# Side-chain swaps in a minibinder for RsfS

The surface this binder covers on ribosomal silencing factor RsfS, from Bacteroidota, joins a largely hydrophobic sheet to nearby loops and helices. The 70-residue minibinder meets it mainly with its second and third helices. Every structure and binding effect here is computed, not measured.

Target: MKKTKKGIADITQQELTDAIVEAIRIKKGEGITGLDLTHLNTSICNAFVIAHGSSSVQVKAIAESVEDQVRDLHQRKPYHREGFENSHWILLDYGSIIVHVFLKNYRDFYDLEGLWADGHRTDYAS

Starting binder: MKKILKEYKEVMKELEEAEKKMNGPPFNFMIFKRGLEENIKDGPDKEKEKIMKIDIKYGKKYLKMLKEKQ

Each variant is made from the best design so far, called the reference, and compared with it.

## 1. M30L, I31M and G43L

Do these swaps together make the binder stickier? Yes, stickier by prediction, and all carry forward.

Binder Met31 adds target Leu91 to isoleucine's hydrophobic partners, Ile44 and Ile98. Binder Leu30 keeps target Glu82 but leaves His80, while binder Leu43, in a loop, has no lasting contact. No single swap can take the credit.

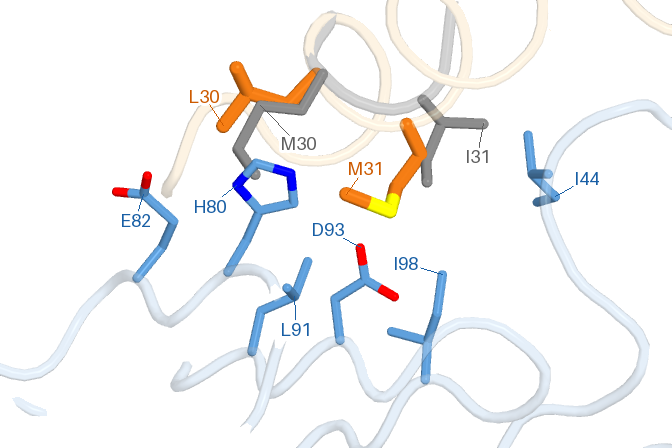
I31M and M30L, old side chains gray and new orange, with target Ile44, His80, Glu82, Leu91 and Ile98 in blue. Here and below, any dashes link polar atoms that lie close in one sampled model; the text follows the consensus of the predictions, so the two can differ.

## 2. I54L

True or false: I54L would cost some binding? True, predicted binding is lost, and isoleucine stays.

This third-helix side chain keeps target Thr42 but trades Asn41 for Leu40. Binder Asp55 loses its hydrogen bond to the target's Ser43 backbone, so leucine's shape may unsettle its neighbor.

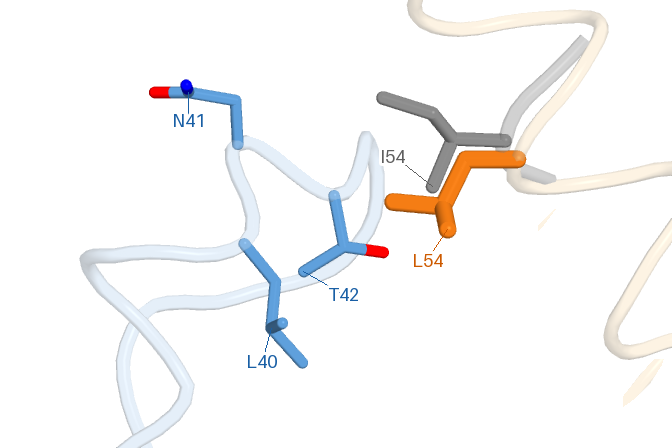
I54L with target Leu40, Asn41 and Thr42.

## 3. F27N

Where does F27N land relative to the reference? Far above it in predicted binding, becoming the new reference.

Like phenylalanine, this second-helix asparagine rests against target Trp89 and Leu91, but it also hydrogen-bonds to the Trp89 backbone. Its amide probably satisfies a polar group that the ring cannot.

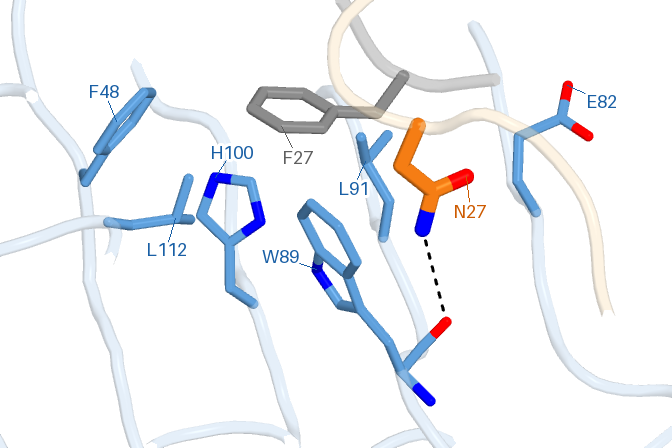
F27N with target Trp89 and Leu91.

## 4. M65W

Does M65W make the binder stickier? No, about equally sticky as modelled, so methionine remains.

In the third helix, methionine touches target Asp111 and Leu115. Tryptophan spreads over target Trp89, Tyr110, Leu112 and Leu115 and hydrogen-bonds to the Tyr110 backbone. The contacts do not explain why this brings no gain.

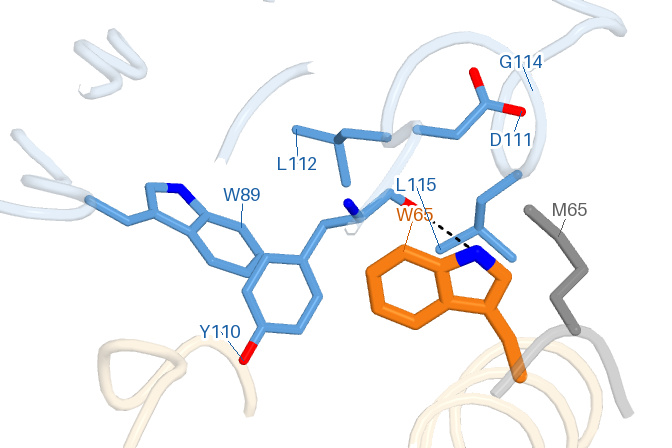
M65W with target Trp89, Tyr110, Leu112 and Leu115.

## 5. E38P

True or false: E38P would weaken binding? True, the predicted loss is large, and glutamate stays.

Binder Glu38 hydrogen-bonds to target His80, whereas proline finds no stable partner. Lacking a backbone amide hydrogen, proline may also distort the second helix.

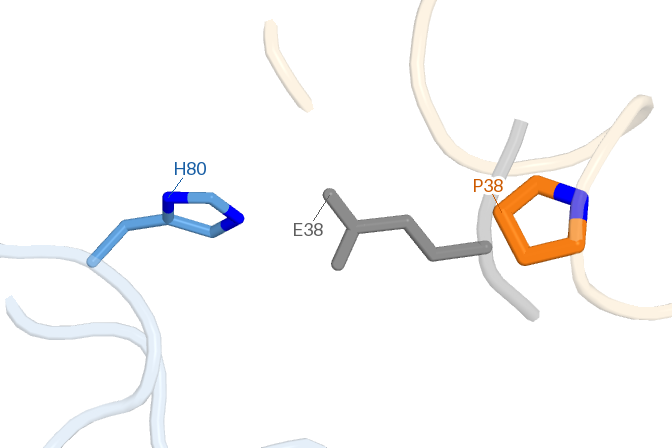
E38P with target His80.

## 6. L36N

Where does L36N land against the reference? Far below it in the prediction, so leucine is kept.

Both side chains only graze target Ser43, which explains little. Binder Met31, Ile40 and Ile51 lose some target packing, suggesting that leucine supports the fold that positions them.

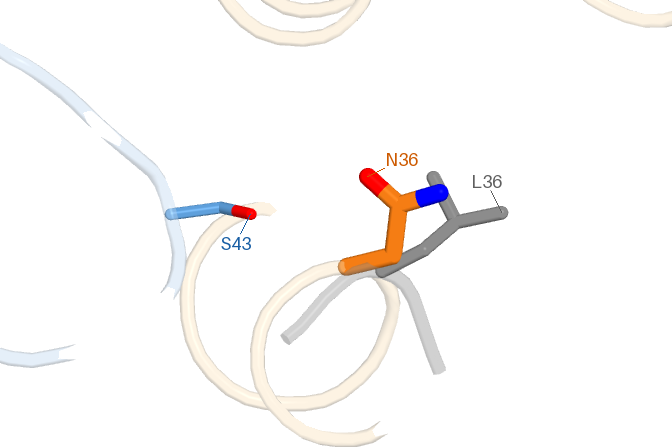
L36N with target Ser43.

## 7. G35L

Is the binder stickier with G35L? No, it is predicted to be far less sticky, and glycine remains.

Binder Gly35, in the second helix, just brushes target Ser43 and Ile44. With leucine, the binder cannot be placed reliably, so its contacts are unknown. There is probably no room for the side chain.

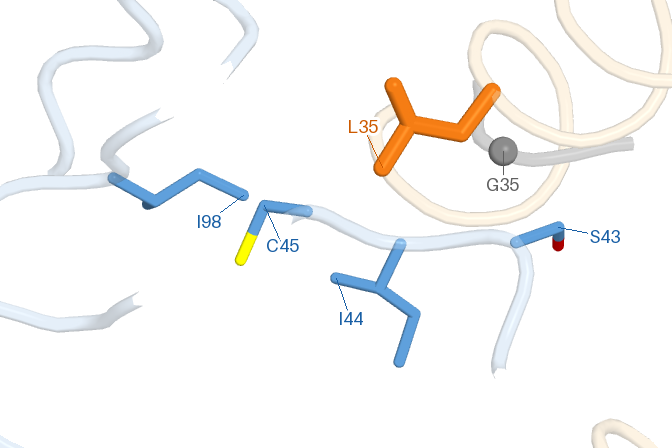
G35L with target Ser43, Ile44, Cys45 and Ile98.

## 8. I54S

True or false: I54S would cost some binding? False; it gains predicted binding and carries forward.

Isoleucine lies against target Asn41 and Thr42, while serine hydrogen-bonds to the target's Leu40 backbone. Given leucine's result, this spot seems to prefer a small polar partner to hydrophobic bulk.

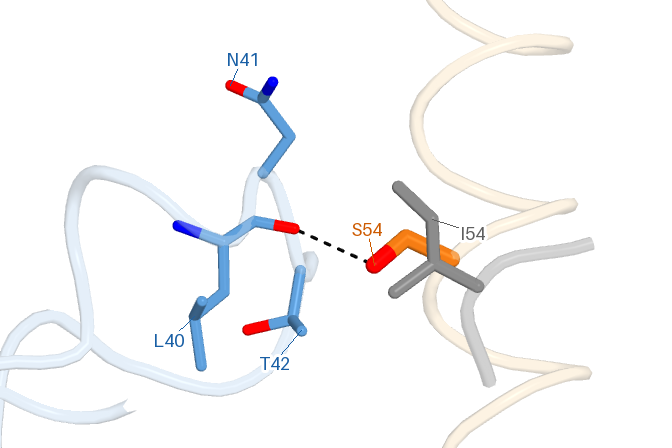
I54S with target Leu40, Asn41 and Thr42.

## 9. M31W

Where does M31W stand relative to the reference? Far below it in computed binding, so methionine stays.

Binder Met31 nestles among target Ile44, Phe48 and Ile98. Tryptophan also reaches target Leu91 and His100, but binder Arg34 loses contact with target Asp93. The rigid ring may crowd a patch that flexible methionine fits.

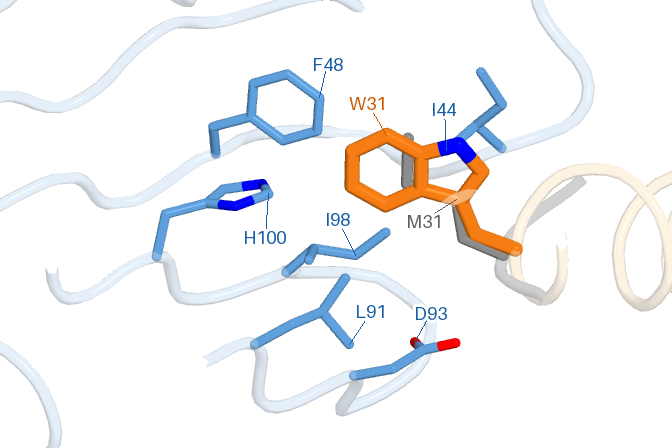
M31W with target Ile44, Phe48, Leu91, Ile98 and His100.

## 10. M65F

Does M65F make the binder stickier? No, about equally sticky by prediction, and the reference stands.

Methionine now touches target Tyr110, while phenylalanine holds no persistent contact. Together with the tryptophan variant, this suggests a position tolerant of large hydrophobic residues.

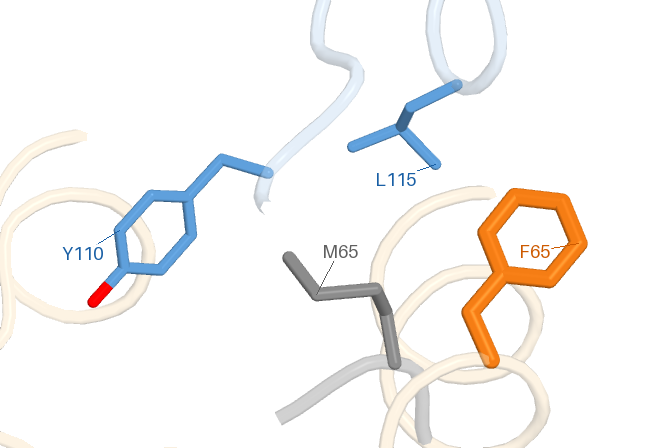
M65F with target Tyr110 and Leu115.

## 11. L30N

True or false: L30N would give up some binding? True, modelled binding drops, so leucine is retained.

Binder Leu30 leans on target His80 and Glu82. Asparagine keeps the former contact and hydrogen-bonds to the latter, but that bond may not repay the cost of shedding water and losing leucine's helix-forming tendency.

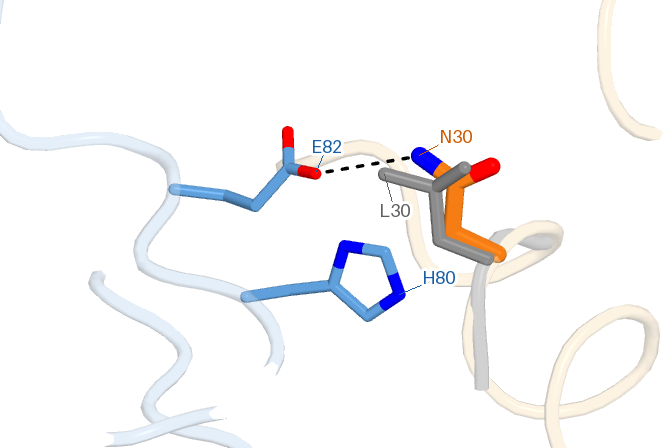
L30N with target His80 and Glu82.

## 12. F32Y

Where does F32Y land beside the reference? On par in predicted binding, so phenylalanine stays.

Either ring reaches from the second helix to target Ile44. The added hydroxyl finds no target partner and appears to matter little.

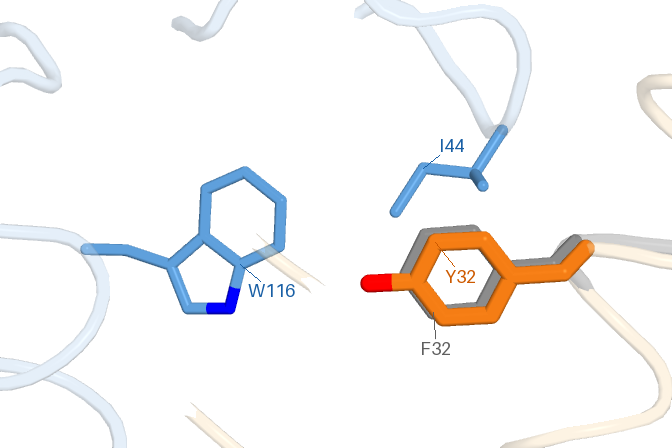
F32Y with target Ile44 and Trp116.

## 13. K69Y

Does K69Y give a stickier binder? No, it is expected to be less sticky, and lysine remains.

Near the binder's end, Lys69 lies along target Phe109 and Tyr110 and hydrogen-bonds to the Phe109 backbone. Tyrosine keeps only the Phe109 packing, probably because it lacks lysine's flexible reach.

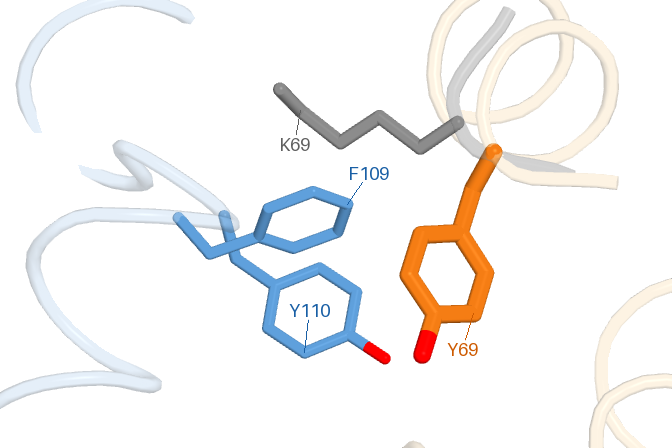
K69Y with target Phe109 and Tyr110.

## 14. G24L

True or false: G24L would cost some binding? False; predicted binding rises, and the swap is kept.

This loop glycine only skims target Asn86 and Tyr110, whereas leucine settles against target Phe109. The binder also shifts: its Asn27 recovers contacts with target Trp89 and Leu91 that the reference lacks, while its Met22, Pro25 and Pro26 give up some packing. Both the hydrophobic contact and the repositioning may contribute.

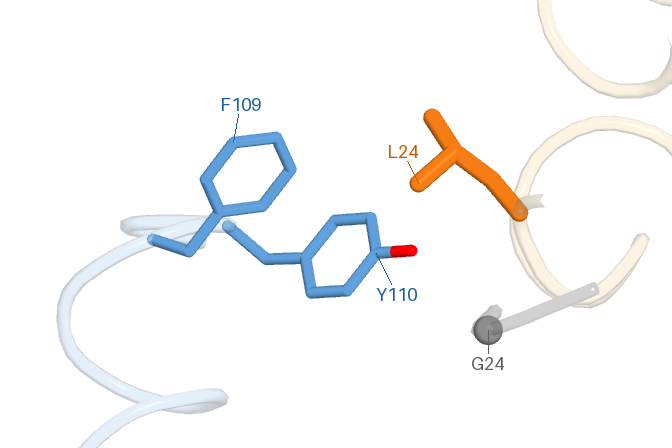
G24L with target Phe109 and Tyr110.

## 15. N27D

Where does N27D land relative to the reference? Far below it as computed, so asparagine stays.

Aspartate still touches target Trp89 and Leu91 but loses the hydrogen bond to the Trp89 backbone. It also puts negative charge near target Glu82, so repulsion likely compounds the missing donor.

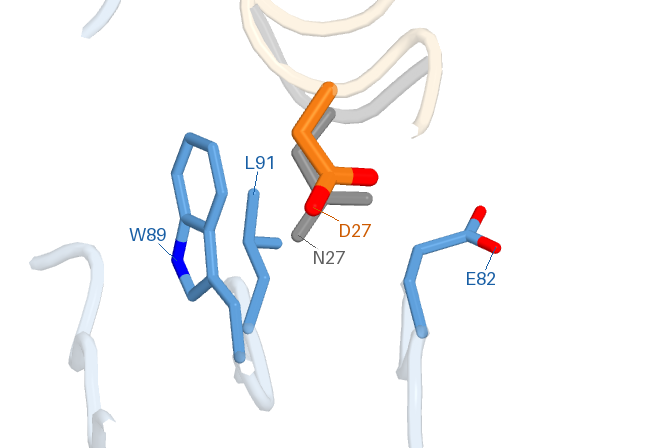
N27D with target Glu82, Trp89 and Leu91.

## 16. G35S

Does G35S make the binder stickier? No, far less sticky in the prediction, and glycine is kept.

Where glycine makes only glancing contact, serine hydrogen-bonds to target Ser43 and presses on Ile44. Yet binder Ile40, Ile51 and Asp55 each lose contacts with that target loop. Even a small side chain may wedge the surfaces apart.

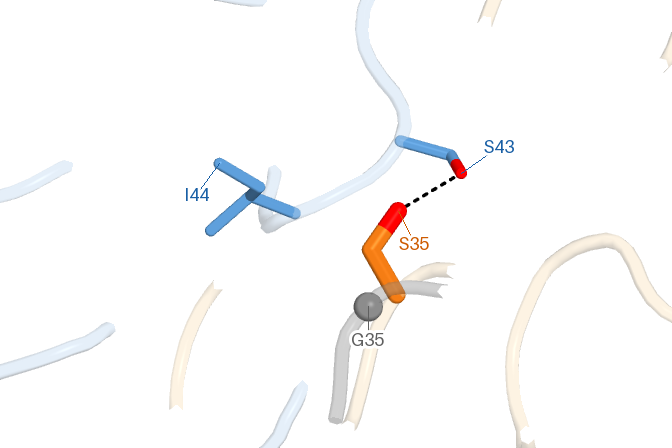
G35S with target Ser43 and Ile44.

## What does this target want from a binder?

The best design is variant 14, carrying G24L, F27N, M30L, I31M, G43L and I54S. It is predicted to bind far better than the start, with a confidently modelled interface.

Final binder: MKKILKEYKEVMKELEEAEKKMNLPPNNFLMFKRGLEENIKDLPDKEKEKIMKSDIKYGKKYLKMLKEKQ

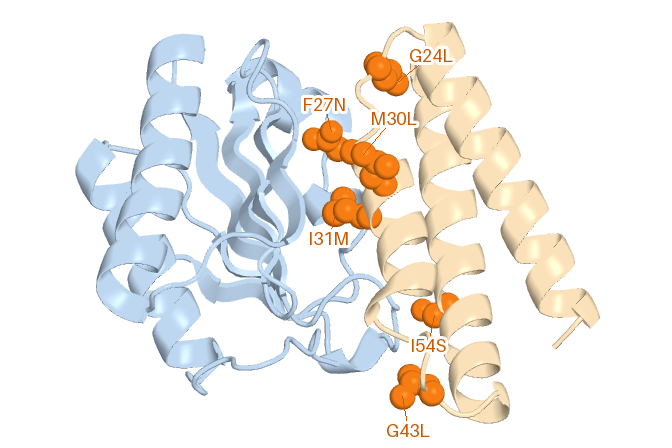
The final complex, target pale blue and binder pale orange, with side chains that differ from the start as orange spheres.

The predictions favor hydrophobic side chains that fit without crowding: binder Met31 on the patch around target Ile44, Phe48 and Ile98, an aromatic ring at binder position 32, and binder Leu24 against target Phe109. They also favor hydrogen bonds to the target's backbone, from binder Asn27 to target Trp89, binder Ser54 to target Leu40 and binder Lys69 to target Phe109. Binder Asp55, Tyr58 and Lys61 add polar contacts, though no swap tests them.

In the binder's second helix, they favor keeping Gly35 for close approach, leucines at 30 and 36, and Glu38 facing target His80. They disfavor negative charge at binder position 27, tryptophan at 31, proline at 38 and even a small side chain at 35, while extra aromatic bulk at 65 brings no predicted gain.